# Nanobody design against 7,8-dihydroneopterin aldolase

The target was 7,8-dihydroneopterin aldolase from Alphaproteobacteria.

Target sequence: MKQKIFIENFKTFASIGVYEHEKKDKQEIIINLEIILKKNKNLILDKLNNVSDYGQFRKIILNVIDFTHYNLLETLCDEIVKKIIKIDSVKKVKIKITKPKAFKDCEVSVQFSNN

Starting nanobody, numbered sequentially along the chain: EVQLVESGGGLVQAGGSLGLSCSASGLTIKSASMGWYRQAPGKQREFVARIYVNGITRYADTVKGRFTISRDNAKNTVYLQMNSLKPEDTAVYYCSSLTKSNNRYWGQGTLVTVSS

Co-folded model of the target and the binder:
């Protein structure tokens, strides 16, 4: 039996892009994260430990965003996945990051997973 | 052991200028994202400025155009030049570092008071 955790529609701002105006101002991004956990020996426990797991993933995302300017969304996705997969309870990670204002008429997204 | 030590705080009149510095030990600022945060009495700590590892800078809207963050990698020191100061800028200013390993460190803070 597999447990999945979702962080959905996480709206934040990040320094991303190759153009000069993108290096001056942060852009809104929307992050959707899906995590598949390893089987937990105590799957029936609804304890405070599970709450810290959700906060931990959000904190990792924000710290990766704060570390450097990223030229490509692919790089940001990769860095987030690399750090989350190092957590012992995590089996698989899928992340989708969207630039909702990339164009007037469409959004642009990049998706990474460690499959 | 990582230590961040802020200096340069003090009392300044509105419209004046003040320069803060943050000396780092136990880490190399060239490899870290360095920043300044501030906390006014009774308020939450808020972001002021950041210089990313690649040298790109970011500012809070409330200080944009008035404050400048810079660094001297040879001295392992980060600076915050504050111009056109307002009473609303009164706060304890904290230096922060964020390493590639996602470890965040804080200084003890330096008080800046801007009088009318």
């Amino acid at each position: 039996m597999k447990q999945k955790i979702f962080i959905e529609n996480f709206k934040t701002f990040a320094s991303i892009g190759v153009y000069e105006h993108e290096k001056k101002d942060k852009q809104e991004i929307i992050i959707n994260l899906e995590i598949i956990l390893k089987k937990n020996k105590n799957l029936i426990l609804d304890k405070l430990n599970n709450v810290s797991d959700y906060g931990q993933f959000r904190k990792i995302i924000l710290n990766v965003i704060d570390f450097t300017h990223y030229n490509l969304l692919e790089t940001l996705c990769d860095e987030i996945v690399k750090k989350i997969i190092k957590i012992d309870s995590v089996k698989k990670v899928k992340i989708k990051i969207t630039k909702p204002k990339a164009f007037k008429d469409c959004e642009v997204s990049v998706q990474f997973s460690n499959n | 052991e990582v230590q961040l030590v802020e200096s340069g705080g003090g009392l300044v009149q509105a419209g004046g200028s003040l320069g803060l510095s943050c000396s780092a030990s136990g880490l190399t600022i060239k490899s870290a994202s360095m920043g300044w945060y501030r906390q006014a009495p009774g308020k939450q700590r808020e972001f002021v400025a950041r210089i990313y590892v690649n040298g790109i800078t970011r500012y809070a809207d409330t200080v944009k155009g008035r404050f400048t963050i810079s660094r001297d990698n040879a001295k392992n020191t980060v600076y915050l030049q504050m111009n056109s100061l307002k009473p609303e800028d009164t706060a304890v200013y904290y230096c922060s570092s964020l390493t590639k390993s996602n470890n965040r460190y804080w200084g003890q803070g330096t008080l800046v008071t801007v009088s009318s």

All structures and changes in binding described here were computed, and none was checked by experiment.

## The loops around target Asp66 and Phe67

Trial 1 made Y52H/T57S in the starting design, which served as the first template. In CDR2, Tyr52 lay against target Ser15, Asp66, Phe67 and Thr68, while Thr57 had no steady partner. Predicted binding was reduced, and the variant could not be placed reliably on the target. A smaller, more polar ring may have covered the patch less well, although the two swaps were not separated.

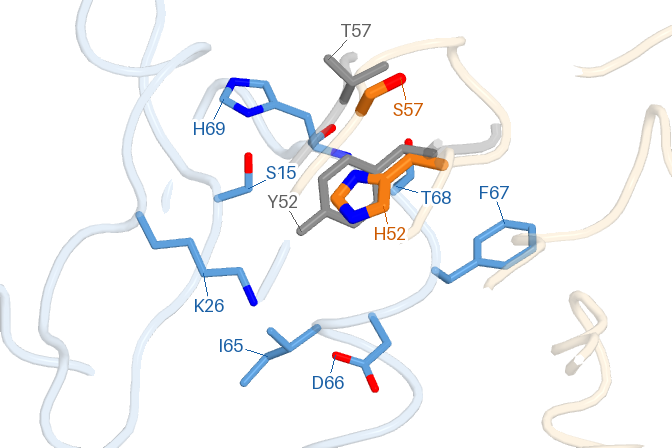
Y52H/T57S near target Ser15, Asp66, Phe67 and Thr68, with old side chains in gray, new ones in orange and target residues in blue. Dashes in these pictures mark polar contacts in a single prediction; the discussion ignores those that don't recur across predictions.

Trial 2 combined S33G/Y52N/N102H. Beyond the Tyr52 contacts, binder Ser33 hydrogen-bonded to the backbone of target Asp66 and touched Phe67, and binder Asn102 rested on target Asn63 and Lys83. The variant greatly underperformed in silico. Its pose was uncertain, perhaps because it gave up a hydroxyl and an aromatic ring at the same patch.

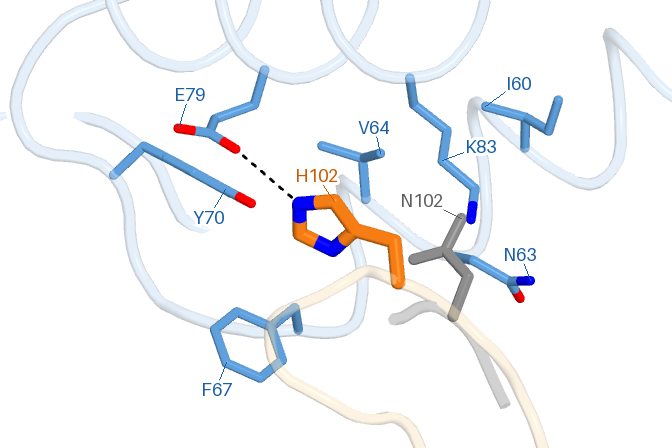
N102H beside target Asn63, Val64 and Lys83.

In trial 3, S31H/L98F replaced Ser31, which only grazed target Phe67, and Leu98 of CDR3, which sat against target Asn63, Asp66 and Phe67. Predicted binding was much weaker. No dependable complex emerged; a rigid ring may not have fitted the leucine's space, though the histidine could also have contributed.

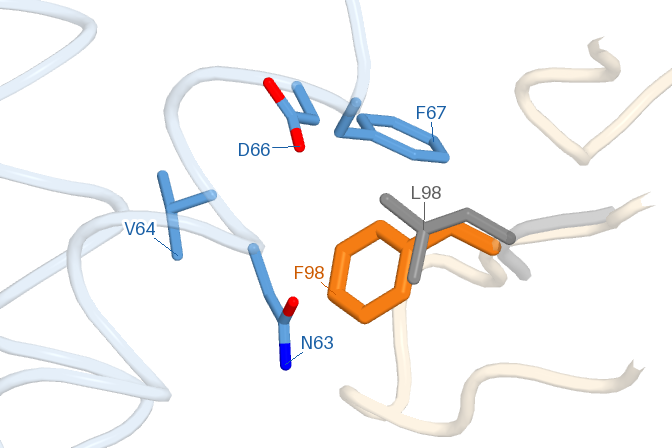
L98F among target Asn63, Val64, Asp66 and Phe67.

Trial 4, R58F/L98Y, changed the same leucine along with Arg58, which lay along target Lys24, Asp25 and Lys26 and hydrogen-bonded to the backbone of the first two. The pair was predicted to be deleterious, leaving the new contacts unresolved. Phenylalanine cannot supply those hydrogen bonds, and tyrosine may have crowded position 98.

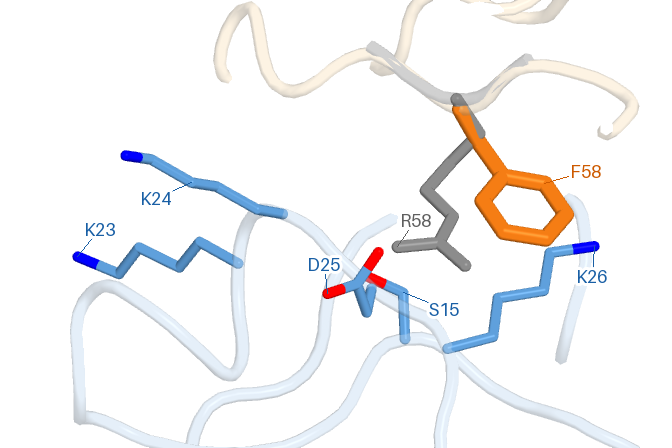
R58F laid onto the template's pose, near target Lys24, Asp25 and Lys26.

Trial 5 introduced Y52D/T57W, at the tyrosine covering target Asp66 and Phe67 and the threonine with no lasting contact. The variant underperformed in silico and had no clear binding geometry. A plausible cause was the exchange of a broad ring for a negative charge near target Asp66.

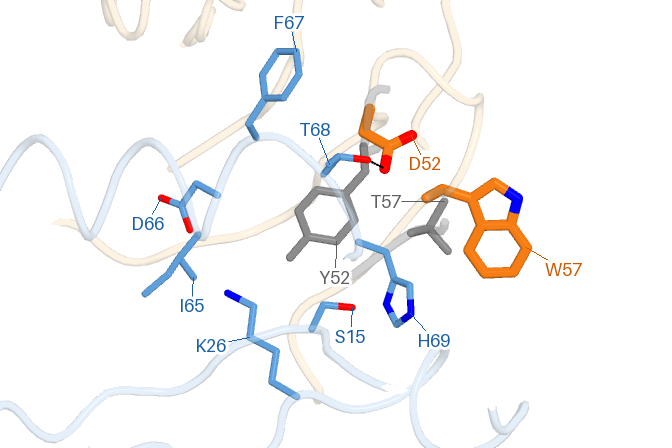
Y52D/T57W with target Ser15, Asp66, Phe67 and Thr68.

Trial 6 tested Y52H/T99P/N102P. Binder Tyr52 leaned on target Phe67, which binder Thr99 only brushed, and Asn102 met target Asn63 and Lys83. Predicted binding was sharply reduced. No trustworthy pose was found, but two prolines could have distorted CDR3, adding to any cost of losing the tyrosine.

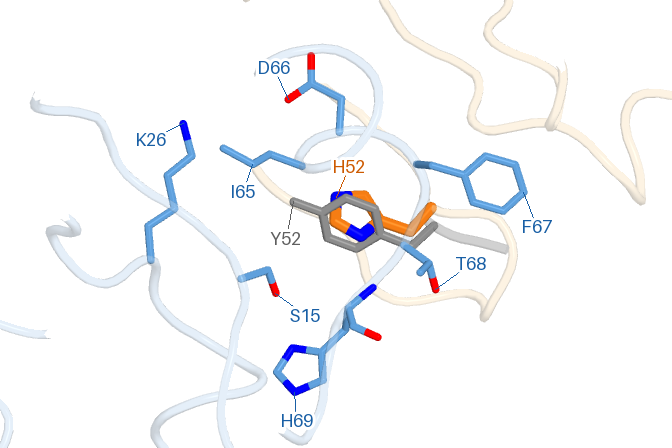
Y52H near target Ser15, Asp66 and Phe67.

Trial 7, S33G/Y52I/L98Y, altered one residue in each CDR, all of them in contact with target Asp66 and Phe67. This set was predicted to be strongly deleterious. The binder's placement became uncertain, probably because the same patch was disturbed from several sides.

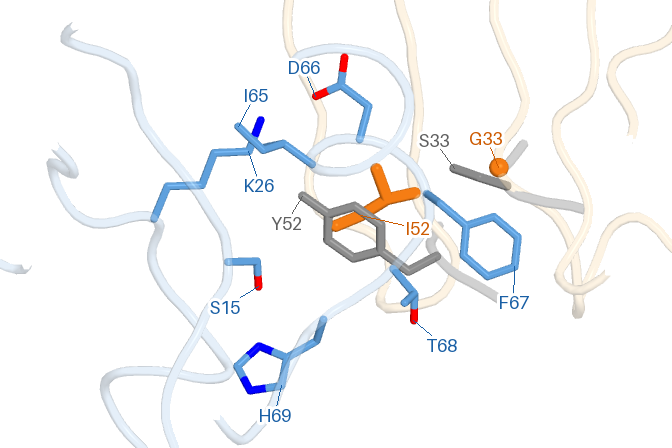
Y52I/S33G around target Asp66, Phe67 and Thr68.

## CDR2 along target Lys23 to Lys26 and Thr68

Trial 8 applied S31N/I56V/R58Q, still to the starting design. Ser31 skimmed target Phe67, Ile56 touched target Lys23 and His69, and Arg58 bonded to the backbone of target Lys24 and Asp25. Predicted binding was improved, and the variant became the template. Asn31 and Val56 kept their predecessors' contacts, Gln58 hydrogen-bonded to target Ser15 and rested on Lys26, and binder Tyr52 gained contact with target His69. Removing a positive charge beside a lysine-rich stretch may have helped, but no swap was tested alone.

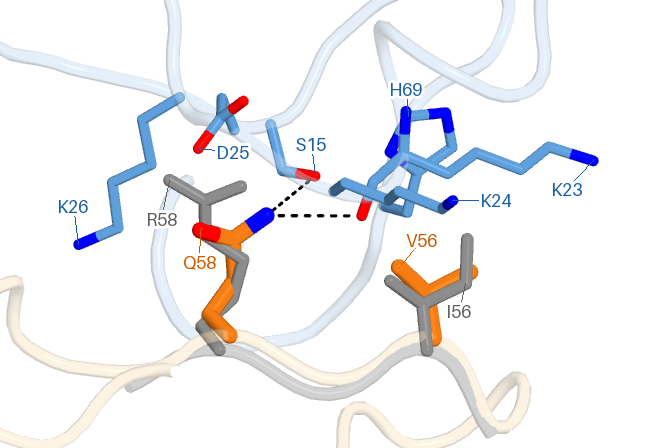
R58Q/I56V with target Ser15, Lys23, Lys26 and His69.

Trial 9 was the single swap V53N. Val53 touched target Phe67 and Thr68 and shared a main-chain hydrogen bond with Phe67. The variant outperformed the template in silico and replaced it. Asn53 stayed against target Phe67 and hydrogen-bonded to Thr68, suggesting that an amide suited this polar neighbour. Meanwhile, binder Ser33 moved its hydrogen bond from the backbone of target Asp66 to that of Phe67, and both it and binder Arg50 lost some packing.

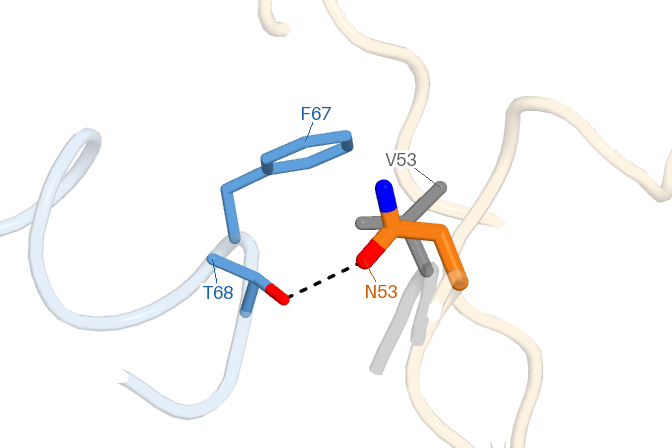
V53N beside target Phe67 and Thr68.

Trial 10 made S33A/Q58N/K100R. In this template, Ser33 bonded to the backbone of target Phe67, and binder Lys100 lay against that residue. Gln58 bonded to target Ser15 and the Lys23 backbone while touching Lys24. Predicted binding was far weaker, with no reliable pose. Alanine lacks the serine hydroxyl, and the shorter asparagine may have fallen short of glutamine's partners.

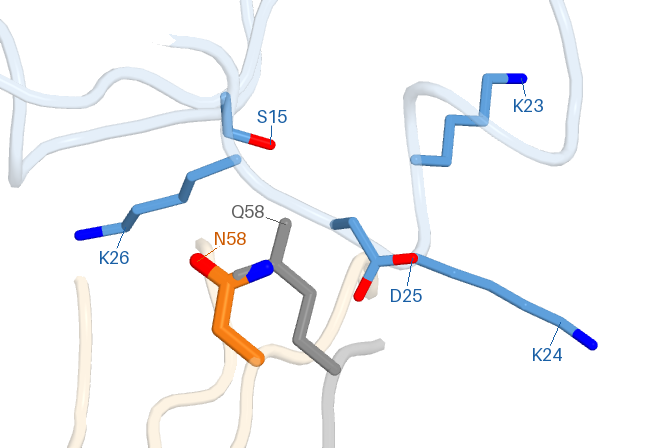
Q58N near target Ser15, Lys23 and Lys24.

Trial 11, Q58D/K100R, again changed the glutamine bonded to target Ser15 and the lysine on target Phe67. The pair was predicted to be beneficial and was carried forward. Asp58 formed a salt bridge with target Lys26, while Arg100 touched target Phe67 and made a backbone hydrogen bond to Lys83. Binder Ser33 returned to the target Asp66 backbone. Charge pairing at position 58 was a likely contributor, and the result suggested that K100R alone had not caused the loss in trial 10.

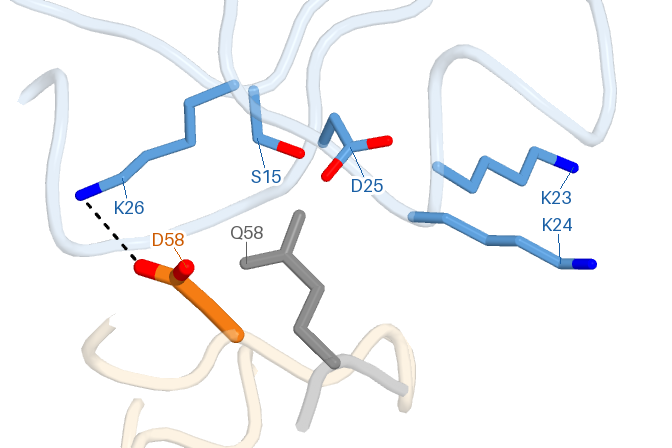
Q58D with target Ser15, Asp25 and Lys26.

Trial 12 tried S33T/N53L/D58S, at residues that bonded to target Asp66, Thr68 and Lys26, respectively. The variant underperformed by a wide margin in silico, and its contacts could not be assigned. Losing both the amide and the salt bridge may explain this, as might crowding by threonine's extra methyl group.

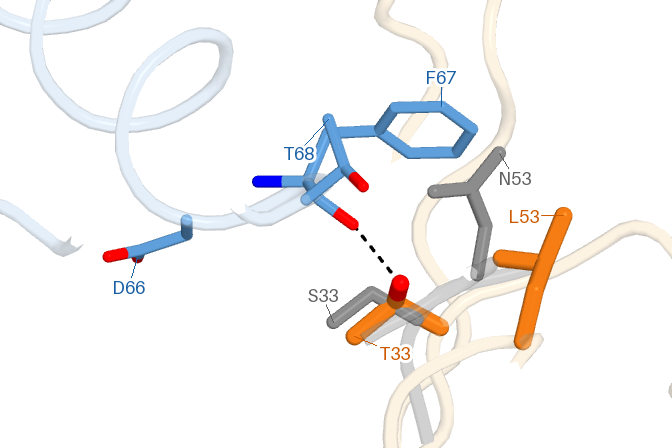
S33T/N53L beside target Asp66, Phe67 and Thr68.

## CDR3 and neighbouring loops along the target Asn63 helix

Trial 13 made N102S alone, where the asparagine touched target Asn63 and Lys83. Predicted binding was essentially unchanged, so the template was retained. Ser102 kept only the contact with target Asn63, implying that asparagine's packing against Lys83 had added little.

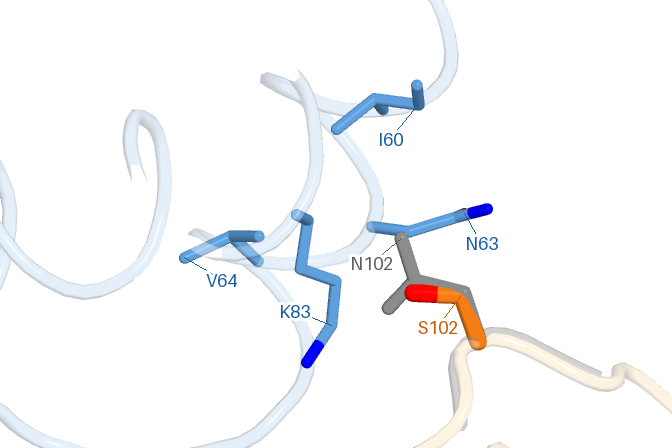
N102S near target Asn63, Val64 and Lys83.

Trial 14, Y52H/N53L, replaced adjacent CDR2 residues that both contacted target Phe67 and Thr68. The combination was predicted to be highly deleterious. No convincing complex was obtained; shrinking the ring while removing the hydrogen-bonding amide may have loosened the loop's hold.

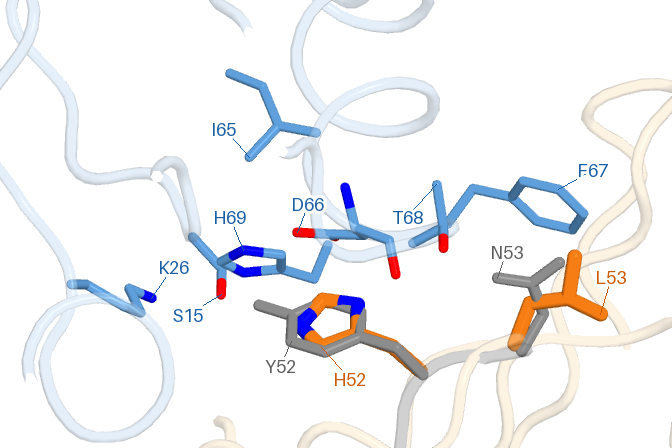
Y52H/N53L with target Asp66, Phe67 and Thr68.

Trial 15 introduced T57L/N102T/R104Y. Thr57 scarcely reached target Lys23, Asn102 lay on target Asn63 and Lys83, and Arg104 formed a salt bridge with target Asp66. Predicted binding was stronger, and all three swaps entered the template. Leu57 remained peripheral. Thr102 kept the earlier contacts, added target Val64 and made a backbone hydrogen bond to Asn63. Tyr104 rested on target Asn63 and hydrogen-bonded to Asp66. A closer fit of CDR3 along the helix was the likeliest reason, with threonine's methyl group offering a nonpolar surface to the valine.

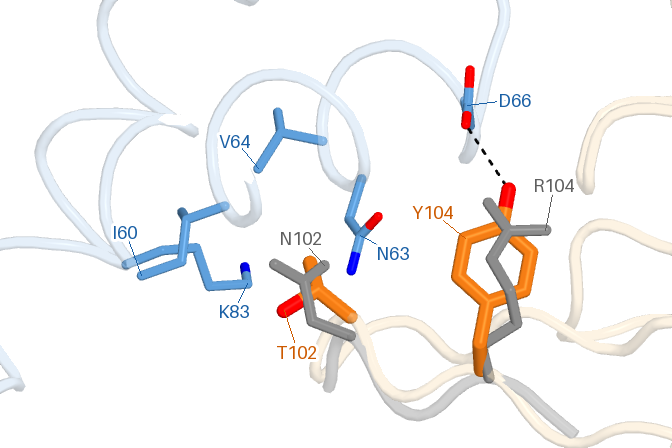
N102T/R104Y beside target Asn63, Val64, Asp66 and Lys83.

In trial 16, N53F/T102K replaced the asparagine bonded to target Thr68 and the threonine set among target Asn63, Val64 and Lys83. Predicted binding was greatly reduced, and the pose was poorly defined. The new lysine may have been repelled by target Lys83, while phenylalanine added bulk without a hydrogen-bonding group.

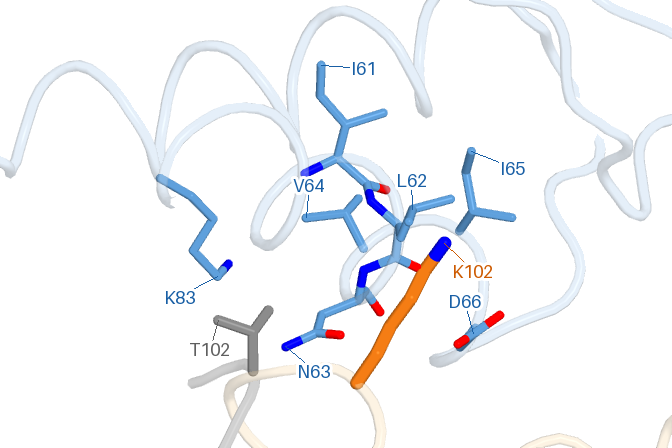
T102K laid onto the template's pose, near target Asn63, Val64 and Lys83.

Trial 17, N53V/Y104R, restored two starting residues where the template hydrogen-bonded to target Thr68 and Asp66. The reversal was predicted to be about neutral and was not adopted. Val53 touched target Phe67 and Thr68, Arg104 regained its salt bridge, and binder Thr102 lost contact with target Val64. Unless the swaps offset each other, neither Asn53 nor Tyr104 seemed essential here. The contacts did not explain why the benefit seen in trial 9 was no longer apparent.

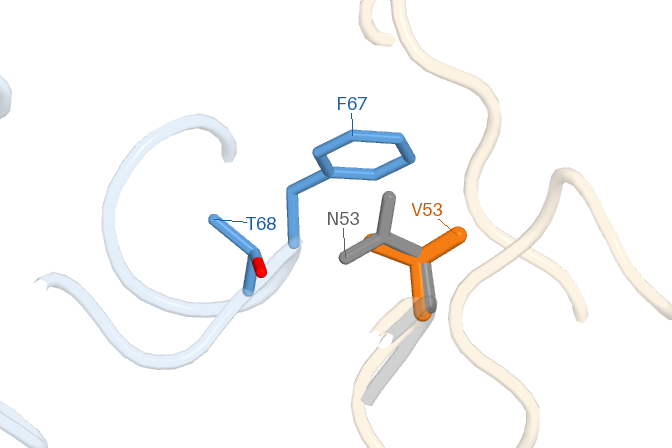
N53V beside target Phe67 and Thr68.

Trial 18 tested S101D, at a serine that only just met target Lys83. The variant performed about as well as the template in silico and was set aside. Asp101 also only grazed the lysine, and binder Thr102 lost contact with target Val64. With no salt bridge formed, the nearby opposite charge apparently offered little.

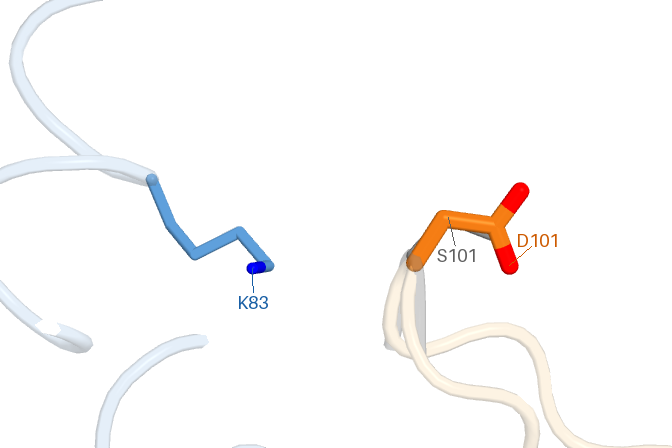
S101D near target Lys83.

Trial 19 combined S33L/V56Y/S101D. Ser33 contacted target Asp66 and Phe67, Val56 lay against target Lys23 and His69, and Ser101 brushed target Lys83. Predicted binding was much weaker, and no credible pose remained. Since S101D alone had been neutral, crowding by one or both larger side chains was the more likely cause.

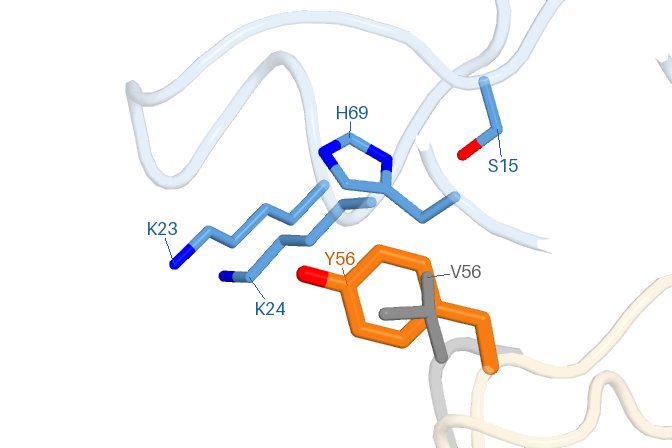
V56Y with target Ser15, Lys23, Lys24 and His69.

## The interface as a whole

The best design was the template from trial 15, carrying S31N/V53N/I56V/T57L/R58D/K100R/N102T/R104Y. It far outperformed the starting nanobody in silico, and its interface was modelled with confidence.

Final sequence: EVQLVESGGGLVQAGGSLGLSCSASGLTIKNASMGWYRQAPGKQREFVARIYNNGVLDYADTVKGRFTISRDNAKNTVYLQMNSLKPEDTAVYYCSSLTRSTNYYWGQGTLVTVSS

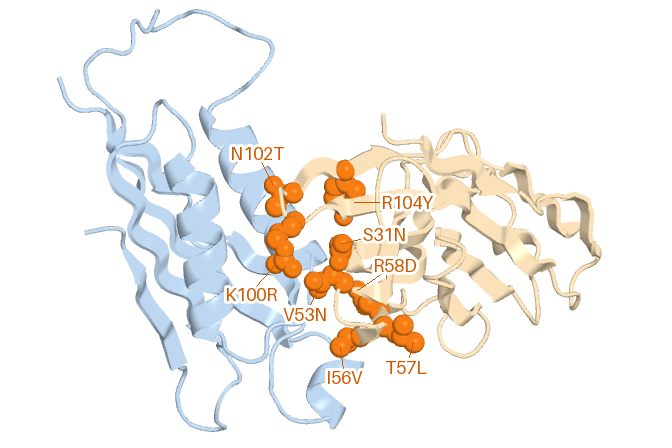
The whole final complex, with the target in pale blue, the binder in pale orange and side chains that differ from the start as orange spheres.

The predictions favored a binder that surrounded target Asp66 and Phe67 with a small hydroxyl at position 33, a tyrosine at 52 and a leucine at 98. Every variant that changed one of these underperformed, although always in company with other swaps. Salt bridges from binder Arg50 to target Asp66 and from binder Lys64 to target Asp25 were present in the starting and final models but were never tested.

Around that core, the favored designs had an aspartate at 58 facing target Lys26, a compact aliphatic residue at 56, and a threonine at 102 against target Asn63 and Val64. Asparagine at 53 offered a hydrogen bond to target Thr68, as did the unchanged binder Asn54. Tyrosine at 104 bonded to target Asp66, though valine at 53 with arginine at 104 served about equally well.

The predictions argued against combinations that put aromatic rings at 53, 56 or 98, leucine at 53, prolines in CDR3, or a lysine at 102 beside target Lys83. Overall, they favored preserving the core and matching shape and charge at its edges.